# Designing a minibinder against an Archangium gephyra GAF domain-containing protein

The target is a GAF domain-containing protein from Archangium gephyra.

Target sequence: MAHLRQAAQQAQLRRYGVLASLGQLALRGLSFSCFAREALAQLLEALELSQGTLVELLEEGHLRCAASFGVPLAPGQLVQPAAEGEWPAILATHSPLAQVFGEAAPVPLTPLVPGAQGLLVRLPGPSGEAVAVLALGVPLGRRCDADALSFLQAVALLLGSALLRERQLRTHRTGGTGSKPSSRTRPCSSA

Starting binder: MSEETRKRLEELEKEVGIKDLEKFYEENEDIAWIIDALAYGVAKDPKLAPYVKVILEEAIKQQ

Computed backbone of the complex, before any changes:
């Protein structure tokens, strides 16, 4: 059907537009919190999804929310990984790739998107360890095709890279009271 | 720039057909980490190349 092919083309054009936009934002030196919020919003919109959470993995095994949409978890909030499901594999695996779980069959997203199923994406650090996890709620009966998954992995790489930059800047910071890094990182314009 | 990073940039240039990526990397220290991460990703998963190409081409145009 011609309109189905047109809809598929429009979806892919939107994804390329998102990648172009996020590339520009990454170059403008936004803080990680600003970049993560914008990247997650555009990712959800492009995939026509409404629920998502990005958490970073802390040294003690806690998860800290970096950005969220459509869920009760707020930026800065701490949660624990689940003891079951995909979480043991996410935490134990060393891989340089942004691994996606739930592509064949949606996986539980607790605690990141409570009560939902969908996709979990493991973001790797420099040694291949997990440094962050992205959760996307996928409604029952909906699927992400191979192009959508590759798009997701590219966005995940940008997010992981922005997080690592933020961590490097934090270790560079001197004894001030919670100041953001200097002029190379723009504050968010929105409240 | 490390020898590892230089090799990855050369491979990325070939894979996505972008010229002068090493120069772009050197001229843009504040985003070098993104460029390195994208090059690393494509080296490990070539299916990412079309998407990384879009990101890098837009970044170079905004230079």
């Amino acid at each position: 059907m011609a309109h189905l092919r047109q809809a598929a083309q429009q979806a892919q054009l939107r994804r390329y537009g998102v990648l172009a936009s996020l590339g520009q934002l990454a170059l403008r030196g936004l803080s990680f919190s600003c970049f993560a919020r914008e990247a997650l919003a555009q990712l959800l919109e492009a995939l026509e999804l409404s629920q998502g959470t990005l958490v970073e993995l802390l040294e003690e095994g806690h998860l800290r929310c970096a950005a969220s949409f459509g869920v009760p978890l707020a930026p800065g909030q701490l949660v624990q990984p689940a003891a079951e499901g995909e979480w043991p594999a996410i935490l134990a695996t060393h891989s340089p790739l942004a691994q996606v779980f739930g592509e064949a069959a949606p996986v539980p997203l607790t605690p990141l998107v409570p009560g939902a199923q969908g996709l979990l994406v493991r973001l790797p650090g420099p040694s291949g360890e997990a440094v962050a996890v992205l959760a996307l709620g996928v409604p029952l009966g909906r699927r992400c095709d191979a192009d959508a998954l590759s798009f997701l992995q590219a966005v995940a790489l940008l997010l992981g890279s922005a997080l690592l930059r933020e961590r490097q800047l934090r270790t560079h910071r001197t004894g001030g009271t919670g100041s953001k890094p200097s002029s190379r990182t723009r504050p968010c314009s929105s409240a | 720039m490390s020898e590892e990073t230089r090799k990855r940039l050369e491979e990325l240039e070939k894979e996505v057909g972008i010229k002068d990526l090493e120069k772009f990397y050197e001229e843009n220290e504040d985003i070098a980490w993104i460029i390195d991460a994208l090059a690393y990703g494509v080296a490990k998963d070539p299916k990412l190349a079309p998407y990384v190409k879009v990101i890098l081409e837009e970044a170079i145009k905004q230079q």

All structures and binding effects described here are computed, and none is measured.

## Helices 3 and 4 and the loop before them

The first variant is Y40→Q + K53→R + E58→Q. In the starting binder, our initial baseline, Y40 rests on target P96, K53 has no lasting contact, and E58 lies against target A20 while hydrogen bonding to Q24. Predicted engagement of the target stays about the same, so the baseline stands.

Q58 keeps both interactions, suggesting that a neutral amide can serve here, while Q40 and R53 make no consistent contact. Elsewhere, binder P50 meets target Y16, and binder L38 loses target L158.

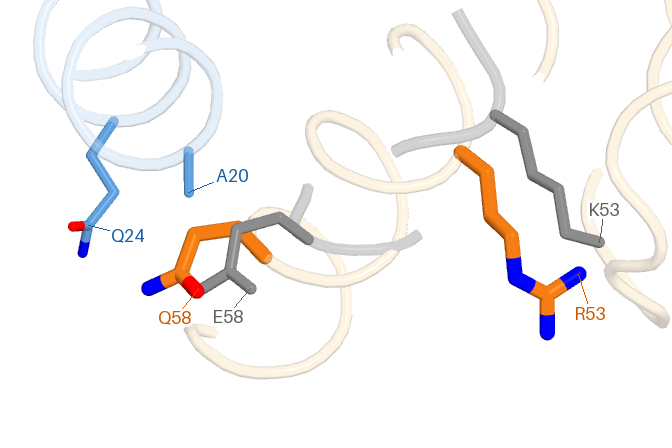
E58→Q and K53→R are shown with target A20 and Q24, with old side chains in gray, new ones in orange and target residues in blue. Only one of the repeated predictions is pictured each time, with dashes for its possible hydrogen bonds; the text counts only contacts that most of the models share.

K44→D replaces a helix 3 lysine that leans on target P96. Modeling suggests that the binder loses affinity. The variant cannot be placed reliably on the target, so its contacts are unknown. Aspartate may be too short to reach the proline, and it also suits helices less well than lysine.

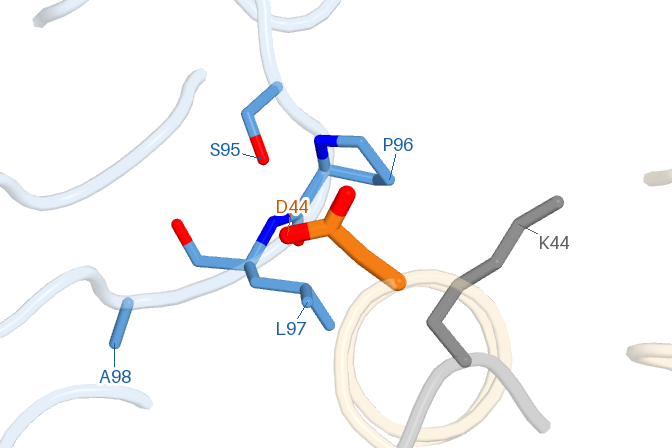
K44→D is overlaid on the baseline pose, beside target S95, P96, L97 and A98.

D30→S alters a loop residue that only grazes target L27 and R165. With this substitution, predicted binding declines, and no dependable binding position emerges. Such light contacts explain little, though the aspartate might attract R165 or stabilize the start of helix 3.

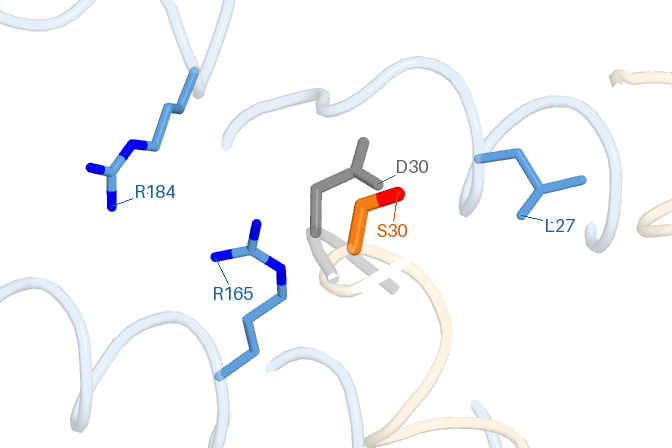
D30→S is shown with target L27, R165 and R184.

L38→W changes a helix 3 leucine that sits against target L157 and L158. Predicted engagement wanes, and the binder's placement becomes uncertain. Tryptophan is hydrophobic too, but its large, rigid ring probably does not fit the space that leucine fills.

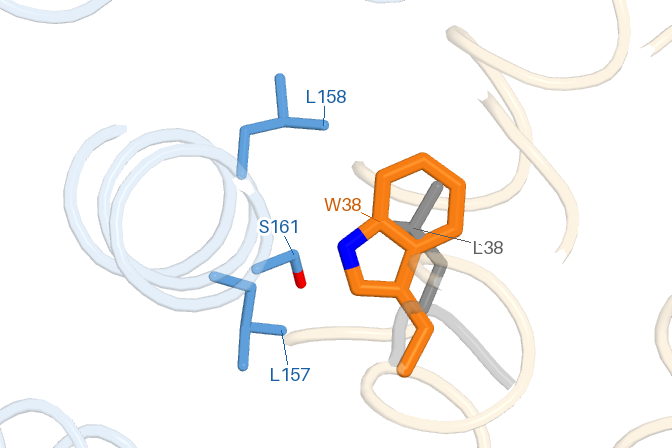
L38→W is overlaid on the baseline pose, near target L157, L158 and S161.

Next is A37→P + L48→F + Q62→D. A37 in helix 3 brushes target S161, while L48 and Q62 in helix 4 lie against target Q153 and Q24, respectively. The modeled binder loses affinity, and there is no trustworthy complex to inspect. Proline inside a helix is a natural suspect because it disrupts backbone hydrogen bonding, but none of these substitutions is tested alone.

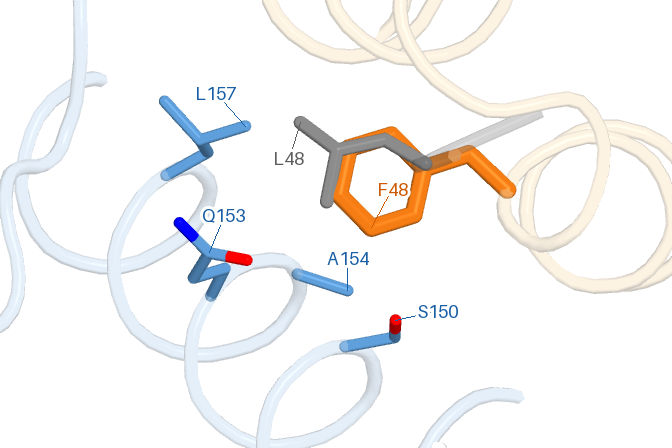
L48→F is shown with target S150, Q153, A154 and L157.

## The binding face of helix 4

V54→K + I55→E + E58→G rewrites a stretch of helix 4. V54 touches target Y16, L19 and A20, I55 touches L19 and L158, and E58 contacts A20 and Q24. Predicted binding declines sharply, leaving no well-defined binding mode.

The variant brings charges to a largely nonpolar surface, removes the side chain that hydrogen bonds to Q24, and puts a flexible glycine into a helix. Any of these could contribute.

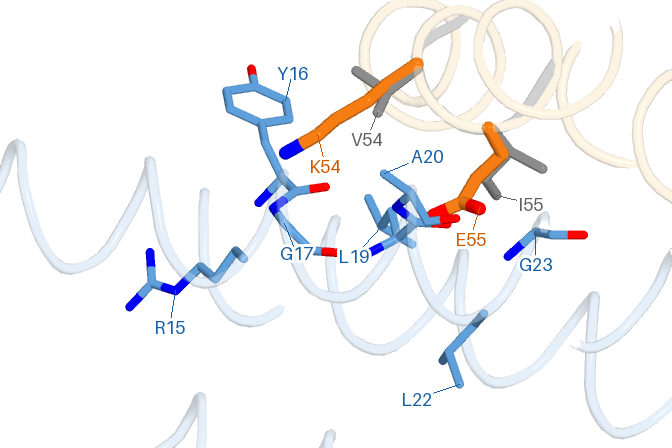
I55→E and V54→K are overlaid on the baseline pose, near target Y16, L19, A20 and G23.

Y51→R replaces the binder's most extensively connected residue. The tyrosine nestles among target Y16, L19, S150, F151 and A154, and hydrogen bonds to Q12 and the backbone of D147. Predicted engagement falls steeply, and the model cannot settle on a placement. Arginine can donate hydrogen bonds, but its charge is probably costly among these mostly nonpolar neighbors.

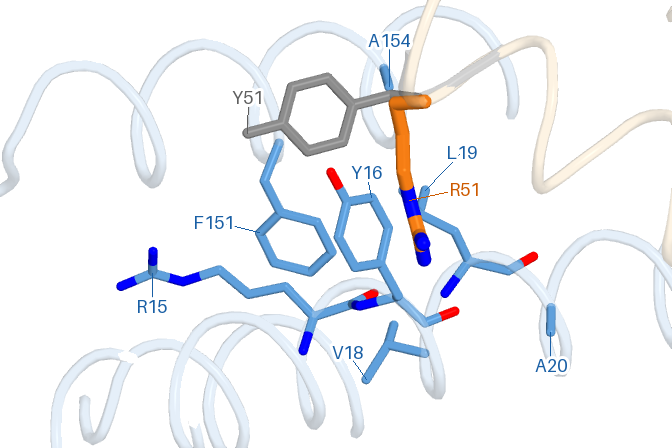
Y51→R is overlaid on the baseline pose, among target Y16, L19, F151 and A154.

Y51→I puts a branched, nonpolar side chain into the same pocket. Modeling suggests a large loss of affinity, again without a reliable complex. Hydrophobicity alone seems insufficient, since isoleucine is shorter than tyrosine and has neither its flat ring nor its hydroxyl.

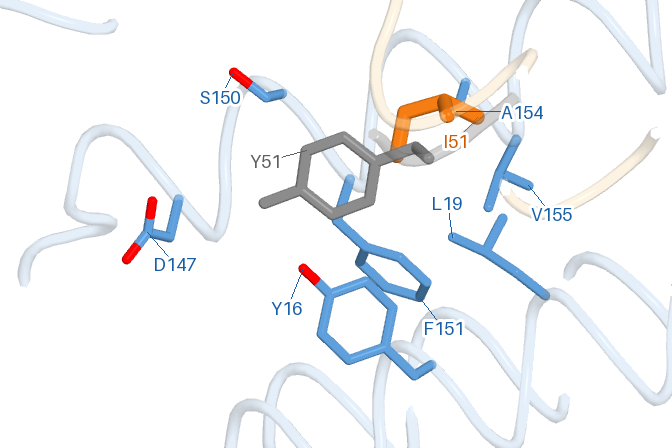
Y51→I is overlaid on the baseline pose, among target Y16, L19, D147, S150 and F151.

Y51→K offers that pocket a flexible chain with a charged tip. Predicted binding drops heavily, and the binder's position is unresolved. Taken together, the replacements at 51 suggest that the site prefers a ring that fills it and a neutral group that hydrogen bonds, although they do not separate those roles.

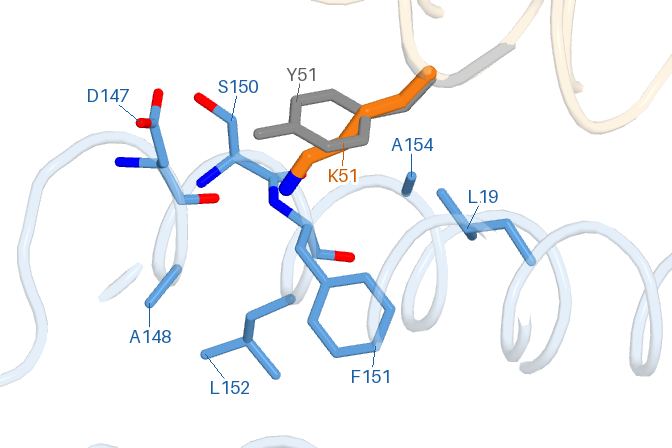
Y51→K is overlaid on the baseline pose, near target L19, D147, S150, F151 and A154.

## The P96 edge and the binder's supporting structure

E22→A + Y40→R + K44→E combines a helix 2 position that has no regular target contact with the helix 3 residues that rest on target P96. Predicted engagement intensifies, and this variant becomes the baseline.

E44 lies against both P96 and L97, while A22 and R40 make no sustained contact. Binder L38 again loses target L158. Given the K44→D result, length may matter more than charge at 44, as glutamate reaches farther than aspartate. R40 and E44 are also a helical turn apart and could form a salt bridge. Still, the gain belongs to the combination, and no single substitution can claim it.

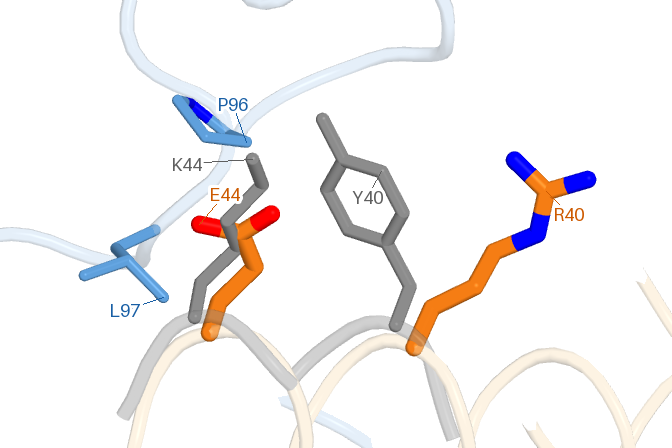
K44→E and Y40→R are shown with target P96 and L97.

E29→P changes a residue in the loop before helix 3 that makes no persistent contact with the target. Modeling suggests that the binder gains affinity, so P29 joins the baseline. The proline makes no such contact either, which points to an indirect effect. It may stiffen the loop and help hold helix 3 in its binding position.

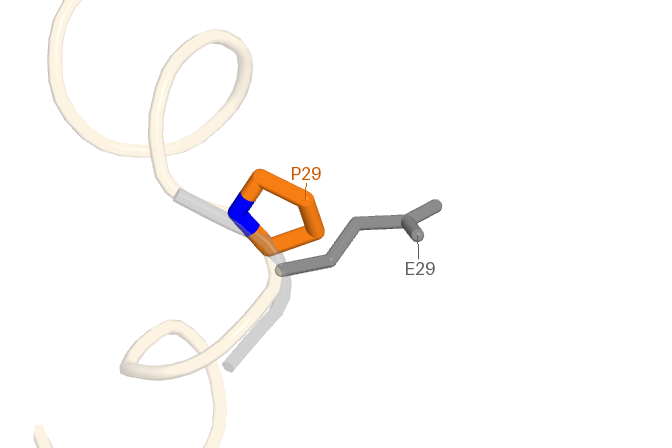
E29→P is shown with no target residue near enough to be drawn.

## W33 and its neighbors

In W33→F + V54→K + Q62→K, the helix 3 tryptophan initially covers target S161, A162 and R165. V54 currently touches target Y16 and A20, and Q62 touches Q24. With these substitutions, predicted binding declines sharply.

F33 keeps S161 and R165 but trades A162 for L164. K54 retains the valine's partners, K62 adds target L27, and binder I34 shifts from target L158 to S161. Plenty of contact survives, but touching need not be favorable: K54, for example, brings a charge to a mostly nonpolar patch.

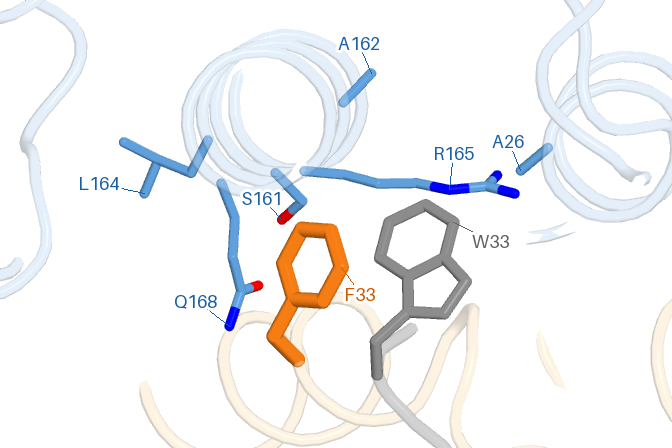
W33→F is shown with target A26, S161, A162, L164, R165 and Q168.

D30→Y + A37→M + E44→I enlarges D30, which skims target R165, and A37, which lightly touches L157 and S161. It also replaces the glutamate lying on target P96 and L97. Predicted engagement wanes markedly.

Y30 still only skims R165, M37 presses on S161, and I44 keeps P96 and L97. Binder V54 regains target L19, but W33 loses A162 and I34 loses L158. The bulkier methionine may nudge helix 3 out of place, although losing D30 or E44 could matter too. Reaching P96 and L97 is evidently no guarantee.

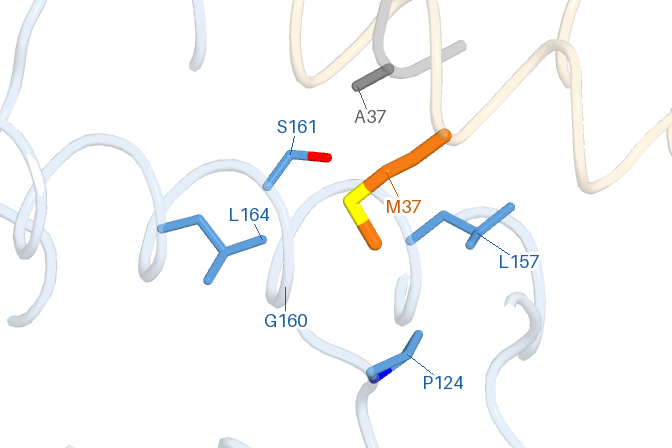
A37→M is shown with target P124, L157, G160, S161 and L164.

W33→F now appears alone, replacing the ring that spans target S161, A162 and R165. The modeled binder loses affinity, though less severely than with the earlier combination.

F33 holds S161 and R165 but loses A162, so the smaller ring probably covers this patch less well. The comparison also suggests that V54→K, Q62→K or both added to the earlier loss.

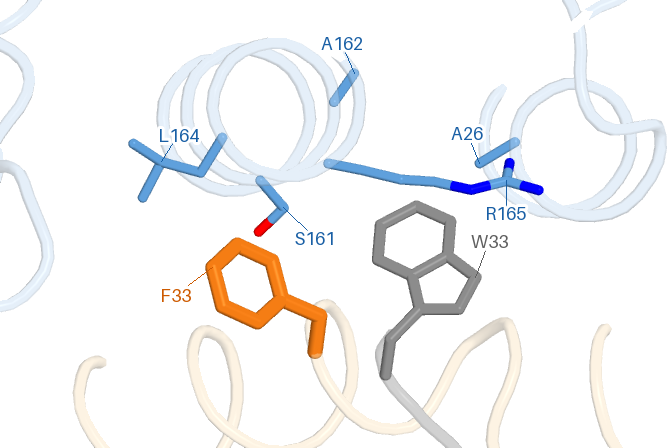
W33→F on its own is shown with target A26, S161, A162, L164 and R165.

I34→L changes the branching of a helix 3 side chain that touches target L27 and L158. With this substitution, predicted binding improves, and L34 enters the baseline.

L34 keeps L27 but no longer contacts L158, so its own contacts do not explain the gain. Leucine favors helices more than isoleucine does and may let its neighbors settle better. In this model, binder W33 also reaches target A26 and L27, and binder K47 hydrogen bonds to target Q153.

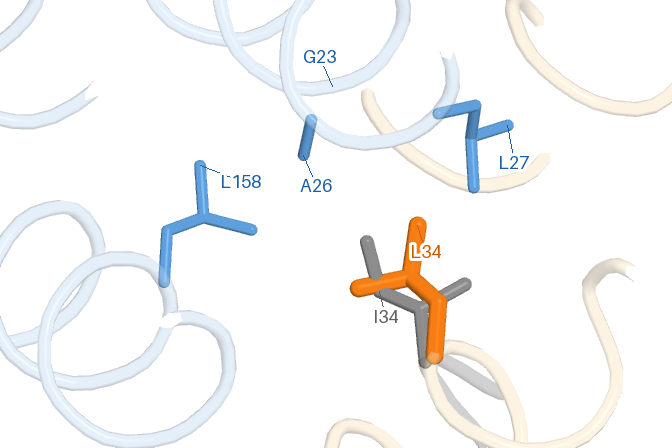
I34→L is shown with target G23, A26, L27 and L158.

## What this target wants from a binder

The best design carries E22→A + E29→P + I34→L + Y40→R + K44→E. Its predicted binding is far better than that of the starting binder, and its interface is modeled with confidence.

Final binder: MSEETRKRLEELEKEVGIKDLAKFYEENPDIAWLIDALARGVAEDPKLAPYVKVILEEAIKQQ

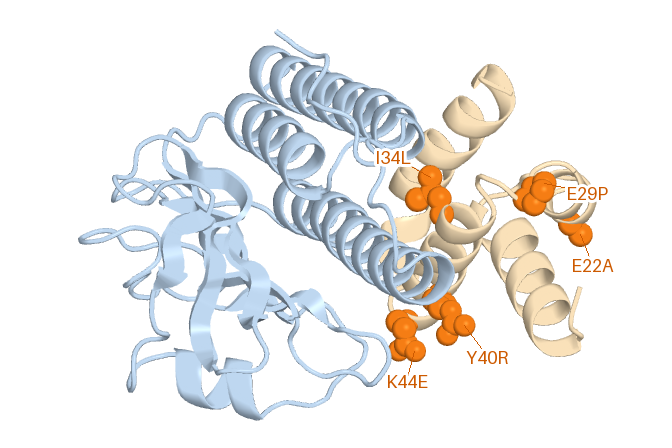
The final complex shows the target in pale blue and the binder in pale orange, with side chains that differ from the start as orange spheres.

On helix 4, the predictions favor tyrosine at 51, filling the pocket around target Y16, L19 and F151 and hydrogen bonding to Q12 and the D147 backbone. They also support nonpolar V54 and I55 against target Y16, A20, L19 and L158, though that evidence comes from combined substitutions. Glutamate or glutamine appears acceptable at 58, beside target Q24.

On helix 3, they favor the broad ring of W33 over target S161, A162 and R165, leucine at 34 against L27, and leucine at 38 against L157. Glutamate at 44 suits the P96 and L97 edge, at least alongside A22 and R40. In the preceding loop, they favor P29 and keeping D30.

The predictions argue against arginine, lysine or isoleucine at 51, a smaller ring at 33, tryptophan at 38, aspartate at 44 and serine at 30. More tentatively, they discourage charges at 54 and 55, glycine at 58, and proline or added bulk at 37.